Scientist: The target is the RNase H type-1 domain of the Gag-Pol polyprotein from avian reticuloendotheliosis virus.

Target sequence: AQAEATLFTDGSSYIRDGKRYAGAAVVTLDSVIWAEPLPIGTSAQKAELIALTKALEWSKDKSVNIYTDSRYAFATLHVHGMIYRERGLLTAGGKAIKNAPEILALLTAVWLPKRVAVMHCKGHQKDDAPTSTGNRRADEVAREVAI

Starting minibinder sequence: MNELKLELFYQLFDAIDAFDEREENGEFDDEKDDELMDLIIRFAYWVRNDVDDSEALERYRRELEAFAQ

The two are predicted to dock like this:
């Protein structure tokens, strides 16, 4: 492949003791590129957008493949870009959409890599395929840092 | 972008939000996940390529509505 790196992203969000903990991670098969806890209250969708954005930022001037198991983040990147140019980040009723700051950051960061392919993979797979293994690793790291 | 595509855009994201909420509540369904990803990928293709086939878009609308039920 012509990619310099293959990255796996994941965002984690779960309730523990009445509080919503969140974390995000960007990994390769061999290493953790970035991982951080996110503010208390961060939703799963927001965490996924943040993880994908960090992968794109790390990929500045690089040729990369990036996998996410988030259908929301995937759709946001591949669909919203076209709508954003025509309508901005607004609901049908003209109000700001949910996660607008994070979506703007994502759509800005996508231009930073020299070449990028953002792909969807299924989460929670148990087989030994590289995409399943990488996603599982990203999930483990994201959940670990959320605490 | 025409009005039908914009309407479908909002409906698609509503369906994504609803599906994500179901999974957060422990409701997993691999077949529906596959169906939703197919709807997303096809819509992205149409938006990217500025497809203006009204019959195809109307069929998509029916599929999306059926999925969301």
């Amino acid at each position: 492949a012509q990619a310099e790196a293959t990255l796996f992203t994941d965002g984690s969000s779960y309730i523990r003791d009445g509080k919503r903990y969140a974390g995000a991670a960007v990994v390769t098969l061999d290493s953790v590129i970035w991982a951080e806890p996110l503010p208390i209250g961060t939703s799963a969708q927001k965490a996924e957008l943040i993880a994908l954005t960090k992968a794109l930022e790390w990929s500045k001037d690089k040729s990369v493949n990036i996998y996410t198991d988030s259908r929301y983040a995937f759709a946001t990147l591949h669909v919203h870009g076209m709508i954003y140019r025509e309508r901005g980040l607004l609901t049908a009723g003209g109000k700001a959409i949910k996660n607008a700051p994070e979506i703007l950051a994502l759509l800005t960061a996508v231009w930073l890599p020299k070449r990028v392919a953002v792909m969807h993979c299924k989460g929670h797979q148990k087989d030994d395929a590289p995409t399943s293994t990488g996603n599982r690793r990203a999930d483990e790291v994201a959940r670990e840092v959320a605490i | 972008m025409n009005e039908l595509k914009l309407e479908l855009f909002y409906q698609l994201f509503d369906a994504i939000d609803a599906f994500d909420e179901r999974e957060e509540n422990g409701e997993f369904d691999d077949e529906k996940d596959d169906e939703l990803m197919d709807l997303i990928i096809r819509f992205a293709y149409w938006v990217r390529n500025d497809v203006d086939d009204s019959e195809a878009l109307e069929r998509y609308r029916r599929e999306l509505e059926a999925f969301a039920q």

Colleague: The structures and binding effects here are all computed predictions, not measurements.

Scientist: Binder L6 touches target R87, and binder F9 lies against target V79, H80 and I83. How would L6W+F9L change engagement?

Colleague: Predicted engagement strengthens slightly, making this the best design so far. L9 keeps those contacts, and W6 adds target I83. The larger ring may bury more surface, but neither change is tested alone.

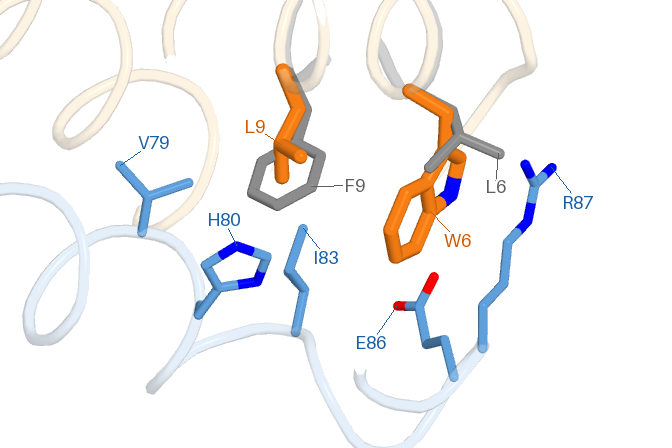
Binder F9L+L6W near target V79, H80, I83 and R87, with old side chains gray, new ones orange and target residues blue. Throughout, dashed lines are the polar contacts of just the one model drawn; the discussion ignores those that don't recur across predictions.

Scientist: What does L9S+Y10D+Q11V+I41K do to binding? Binder L9 touches target V79, H80 and I83, while binder Y10 meets target T91, A92 and the L90 backbone. Binder I41 touches target F74; Q11 has no steady partner.

Colleague: Predicted binding is about unchanged, so the design is set aside. S9 and D10 hydrogen-bond to target Y84, D10 also bonds to the target's A92 backbone, and K41 retains F74. New polar contacts may offset lost packing.

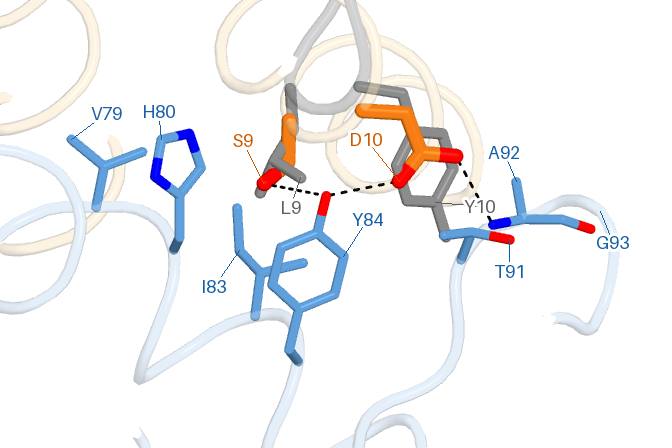
Binder Y10D+L9S near target H80, I83, Y84, T91 and A92.

Scientist: Is Y10D+D20E predicted to strengthen or weaken binding? Binder Y10 lies on the target's T91–A92 loop, and binder D20 hydrogen-bonds to target Q45 and salt-bridges target R71.

Colleague: To weaken it greatly. D10 bonds to target Y84 and the A92 backbone. E20 keeps Q45 but trades R71 for the target's Y72 backbone. That trade might cost something in this combination, though the cause isn't isolated.

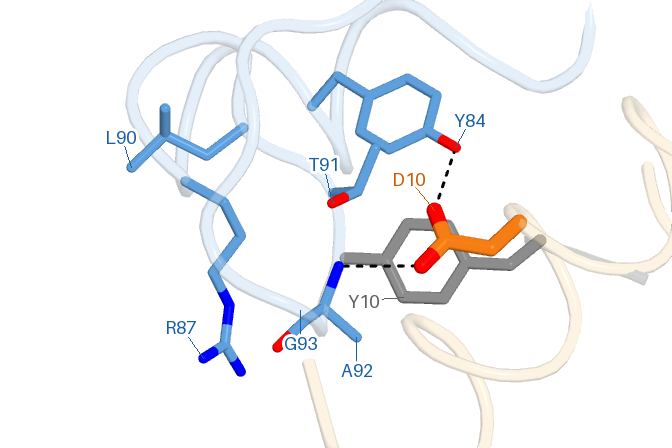
Binder Y10D near target Y84, L90, T91 and A92.

Scientist: Binder W6 touches target I83 and R87, D30 grazes target K122, and Y60 has no steady contact. Is W6L+D30E+Y60I stronger than the best design so far?

Colleague: No, it is predicted to be far weaker. L6 keeps both partners and E30 salt-bridges K122, but binder M1 and E3 lose contacts. Replacing Y60 could also disturb the binder's own fold.

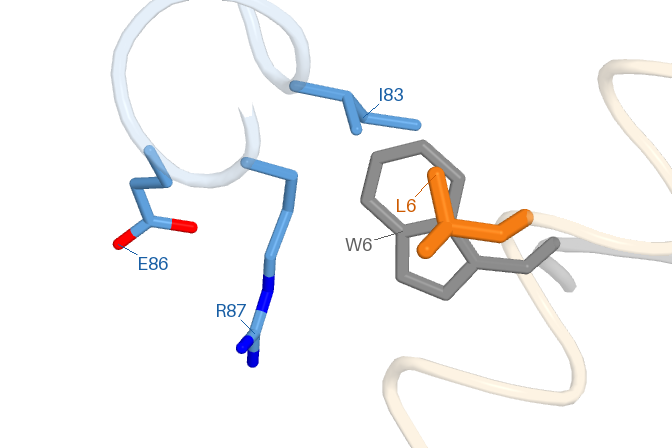
Binder W6L near target I83, E86 and R87.

Scientist: Help me understand how W6M+F19W+D34G+L36W affects recognition. Binder W6 meets target I83 and R87, binder F19 and L36 touch target R71, and D34 pairs with target K122.

Colleague: Predicted recognition suffers badly. M6 and W36 keep their partners, but W19 only brushes R71 and G34 loses the salt bridge. Glycine may also destabilize the binder's second helix.

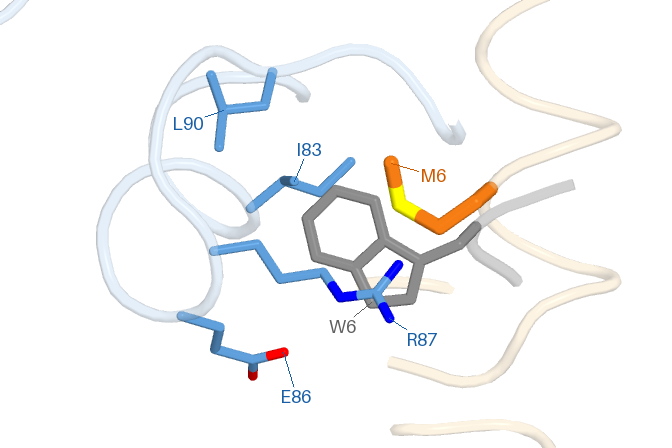
Binder W6M near target I83, R87 and L90.

Scientist: How would W6L+Y10D+A18E+W46Y change engagement? Binder W6 rests on target I83 and R87, and Y10 on the target's T91–A92 loop. Binder A18 and W46 lack steady target contacts.

Colleague: Modeled engagement strengthens, and this becomes the best design so far. L6 touches target R87 and A92, while D10 stays on the loop and hydrogen-bonds to the A92 backbone. The smaller pair may fit well together, since each also appears in a poorer design, but A18E or W46Y could contribute.

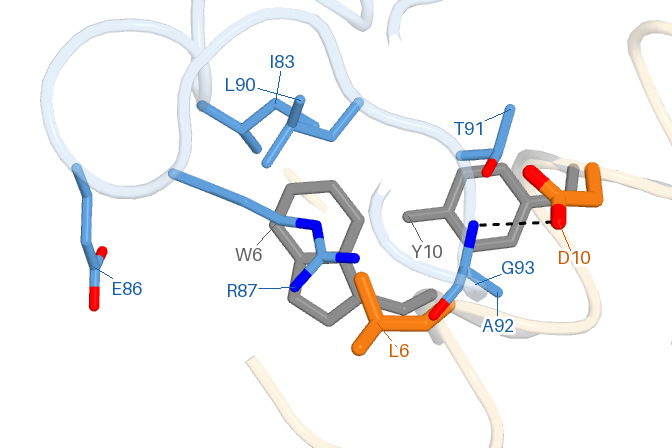
Binder Y10D+W6L near target R87, T91 and A92.

Scientist: Binder D20 and E23 salt-bridge target R71, D20 also bonds to target Q45, and D30 skims target K122. What consequence does D20W+E23W+D30Q have?

Colleague: Predicted binding becomes much weaker. W20 rests on target A44, W23 hardly reaches R71, and Q30 lies against K122. Removing negative charges around the positive arginine is a likely cost.

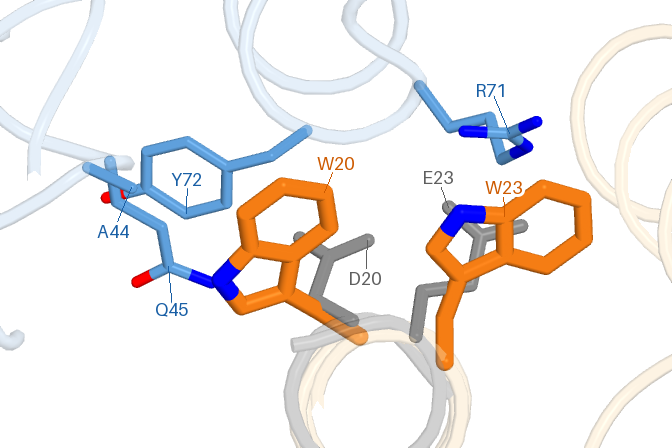
Binder D20W+E23W near target A44, Q45 and R71.

Scientist: Is E7F+D10W+I16Q+D34Y expected to strengthen or weaken binding? Binder E7 grazes target A92, D10 bonds to that residue's backbone, I16 touches target Y72, and D34 pairs with target K122.

Colleague: To weaken it sharply. No reliable bound arrangement emerges, so the new contacts are unknown and can't explain the result.

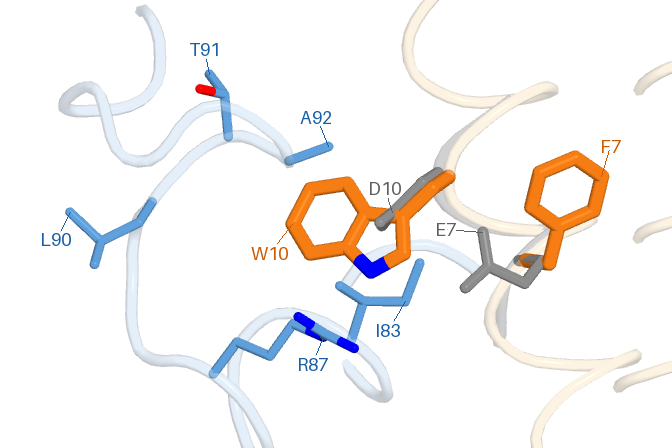
Binder D10W+E7F near target R87, T91 and A92, with the old binder laid onto the new pose.

Scientist: Binder V47 touches target M82, while V51 has no steady partner. Is V47L+V51I a stronger binder?

Colleague: No, about equivalent in the predictions, so it isn't kept. L47 reaches target V79 and I83 as well as M82, and I51 stays out of contact. The extra packing brings no evident benefit.

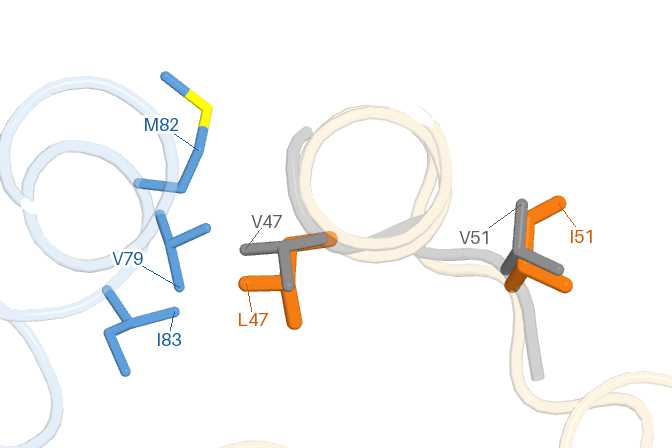
Binder V47L+V51I near target V79, M82 and I83.

Scientist: I wonder how L9R+E23W+M37Q affects recognition. Binder L9 touches target H80, E23 pairs with target R71, and M37 sits against target R71, F74 and H120.

Colleague: Modeled recognition suffers greatly. R9 adds target V79 and the L90 backbone, but W23 merely brushes target H124. Q37 hydrogen-bonds to R71 and leaves F74. The lost salt bridge and nonpolar packing probably outweigh the gains.

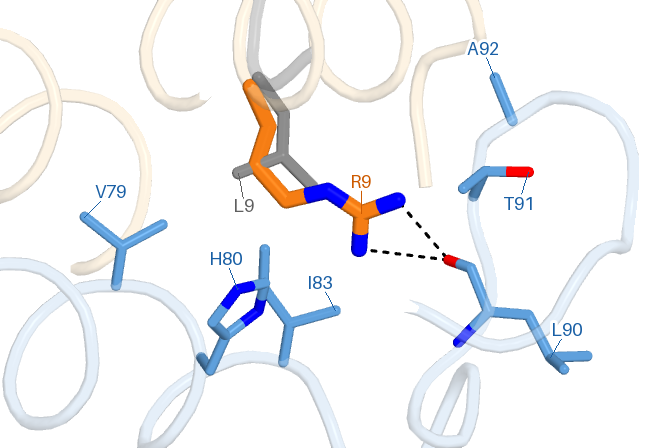
Binder L9R near target V79, H80 and L90.

Scientist: How would D10S+F13N+D20E+M37N change engagement? Binder F13 nestles among target Y72, A75, T76, V79 and H80. Binder D10 holds the target's T91–A92 loop, and binder D20 and M37 both meet target R71.

Colleague: Predicted engagement weakens greatly. The binder can't be placed with confidence, so there are no new contacts to read. Putting small, polar asparagines at two hydrophobic anchors is a plausible cause.

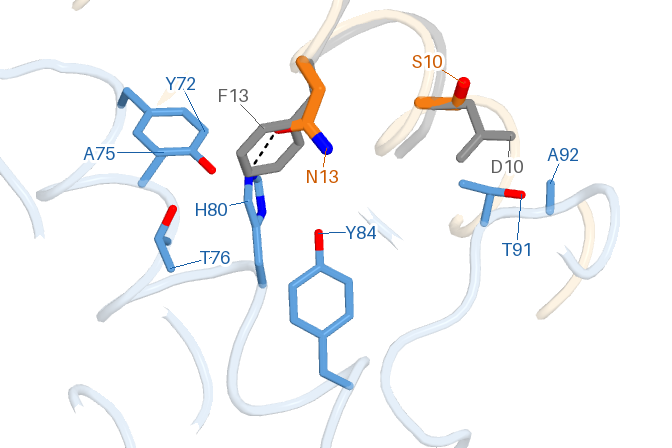
Binder F13N+D10S near target Y72, T76, H80 and A92.

Scientist: Binder D10 bonds to the target's A92 backbone, and binder R48 leans on target M82. What does D10Y+R48I do to binding?

Colleague: Computed binding becomes far weaker. Y10 bonds to the target's L90 backbone instead, I48 scarcely reaches M82, and binder L6 loses A92. This fits L6 and D10 working together, though R48I may be responsible.

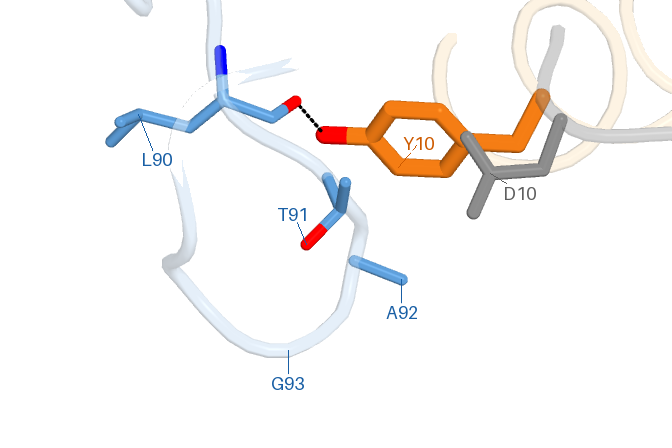
Binder D10Y near target L90, T91 and A92.

Scientist: Binder E24 salt-bridges target R20, and I41 touches target F74. Is E24D+I41W predicted to strengthen or weaken binding?

Colleague: To weaken it. W41 still meets F74, but D24 has no steady partner. Aspartate may be too short to reach R20, and the bulky tryptophan may shift nearby packing.

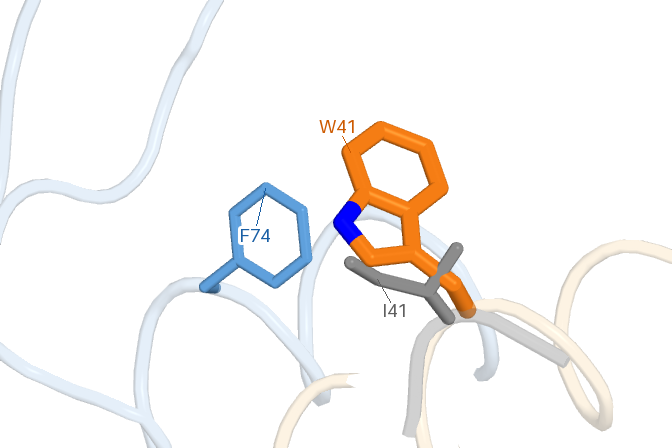
Binder I41W beside target F74.

Scientist: Is L9S+D30E+V47L stronger than the best design so far? Binder L9 touches target H80, D30 grazes target K122, and V47 meets target M82.

Colleague: No, it is predicted to be comparable and isn't adopted. S9 makes only glancing contacts, E30 salt-bridges K122, and L47 adds target V79 and I83. A large side chain at binder position 9 seems dispensable here.

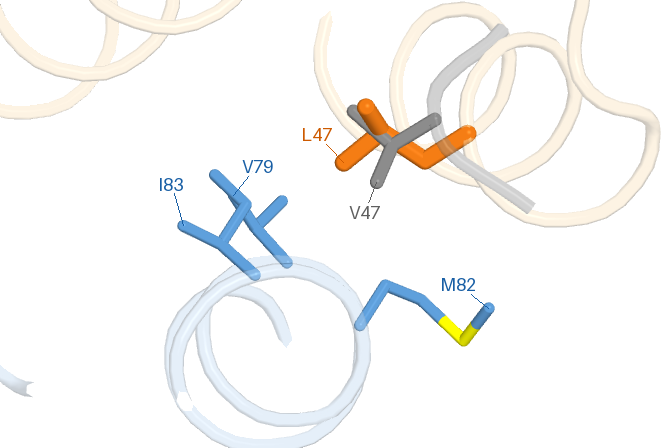
Binder V47L near target V79, M82 and I83.

Scientist: What happens to recognition with L9A+D20E+R61I? Binder L9 touches target H80, D20 engages target Q45 and R71, and binder R61 has no steady contact.

Colleague: Predicted recognition suffers. A9 touches target Y84, while E20 keeps both partners and adds the target's Y72 backbone. Losses elsewhere, including binder E24's salt bridge to target R20, may matter more.

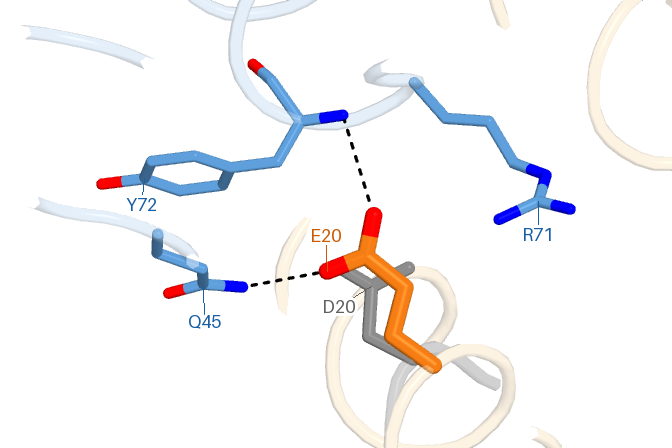
Binder D20E near target Q45, R71 and Y72.

Scientist: How would D20E+E35K+M37I+I41K change engagement? Binder D20 engages target Q45 and R71, binder M37 and I41 share target F74, and E35 has no steady partner.

Colleague: Modeled engagement stays about level, so nothing carries forward. E20 bonds to Q45 and the target's R71 and Y72 backbones, without the salt bridge. I37 touches target R71 and H120, and K41 retains F74. Losing that salt bridge therefore can't by itself explain the poorer D20E designs.

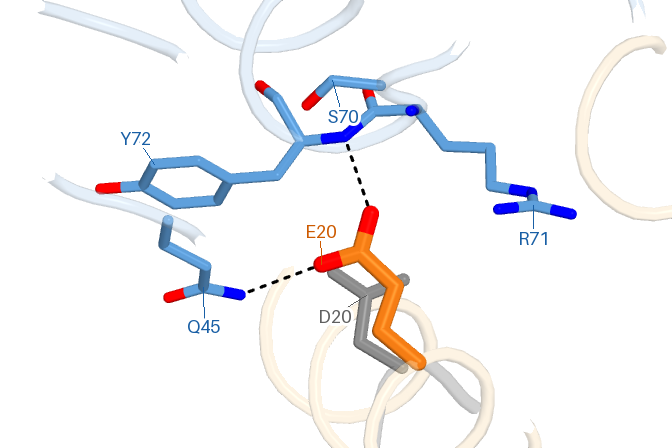
Binder D20E near target Q45, S70, R71 and Y72.

Scientist: What consequence does D30E+V47L have, with binder D30 skimming target K122 and V47 touching target M82?

Colleague: Essentially none for predicted binding, and the best design so far stands. E30 again pairs with K122, and L47 spreads over target V79, M82 and I83. Added contacts apparently needn't mean added strength.

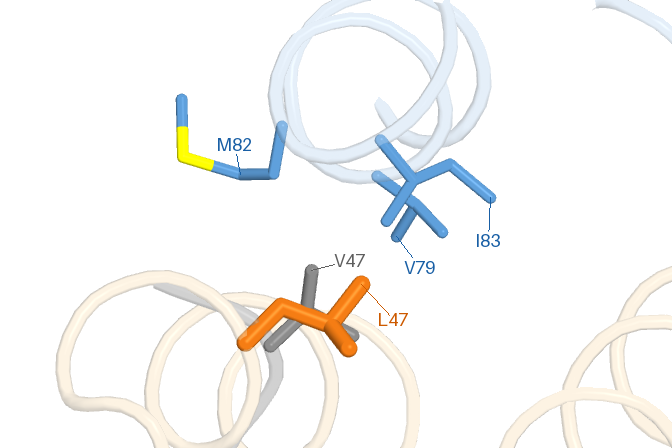
Binder V47L beside target V79, M82 and I83.

Scientist: Is D30E+I41K+F67N predicted to strengthen or weaken binding? Binder D30 grazes target K122, I41 touches target F74, and F67 has no steady target contact.

Colleague: To strengthen it slightly, giving a new best design so far. E30 salt-bridges K122, and K41 lies against F74, presumably through its hydrocarbon stem. Both changes also occur in designs without a gain, and N67 has no steady partner, so the contacts don't settle the reason.

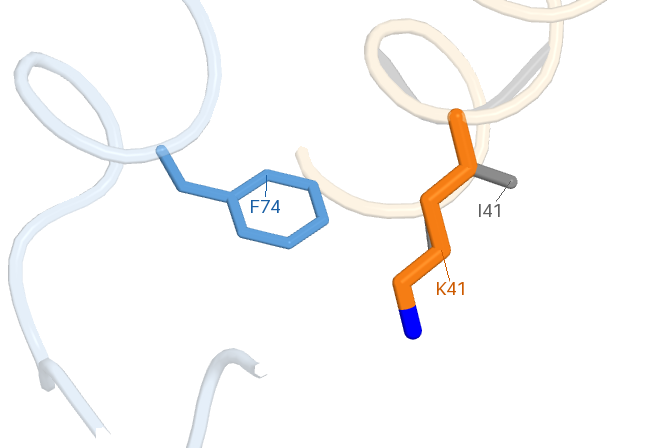
Binder I41K beside target F74.

Scientist: Binder F28 brushes target R71, and E30 now pairs with target K122. Is F28Q+E30Y a stronger binder?

Colleague: No, it is predicted to be weaker. Neither new residue holds a steady target contact. Losing the negative charge near K122 may hurt, as may altering the binder's loop at position 28.

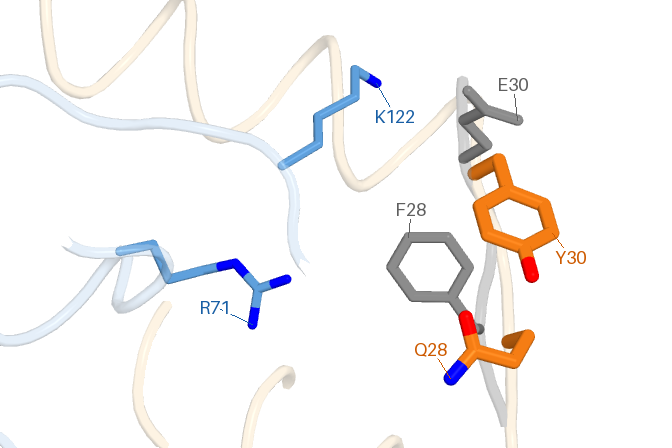
Binder E30Y+F28Q near target R71 and K122.

Scientist: Which design is best overall?

Colleague: The one carrying F9L+Y10D+A18E+D30E+I41K+W46Y+F67N, with binder position 6 back at leucine. It is predicted to bind far better than the start, with a confidently modeled interface.

Final sequence: MNELKLELLDQLFDAIDEFDEREENGEFDEEKDDELMDLIKRFAYYVRNDVDDSEALERYRRELEANAQ

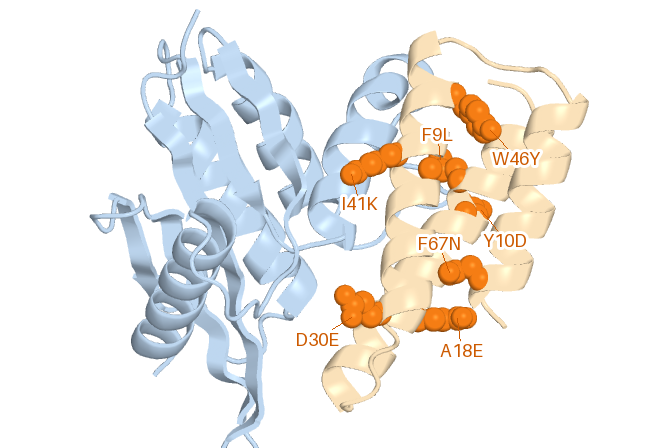
The whole final complex, with the target pale blue, the binder pale orange and side chains that differ from the start as orange spheres.

Scientist: What does this target want from a binder?

Colleague: The predictions favor a hydrophobic center bordered by acidic side chains. Binder F13, I16, M37, I40, F43, A44 and V47 cover the target's helical surface from R71 to M82. The favored designs keep an aromatic ring at binder position 13 and nonpolar side chains around it, while position 41 accepts isoleucine or lysine.

On the binder's acidic side, D20, E23 and D33 surround target R71. Binder D17 meets target Q45 and K98, binder E24 reaches target R20, and binder E30 and D34 pair with target K122. At the target's T91–A92 loop, the predictions favor binder D10 alongside L6.

Because the changes come in groups, these preferences are inferences. They argue against replacing those acids with bulky aromatics, putting glycine at binder position 34, shortening E24, or making positions 13 and 37 polar. Enlarging binder V47 to leucine adds contact without a predicted gain.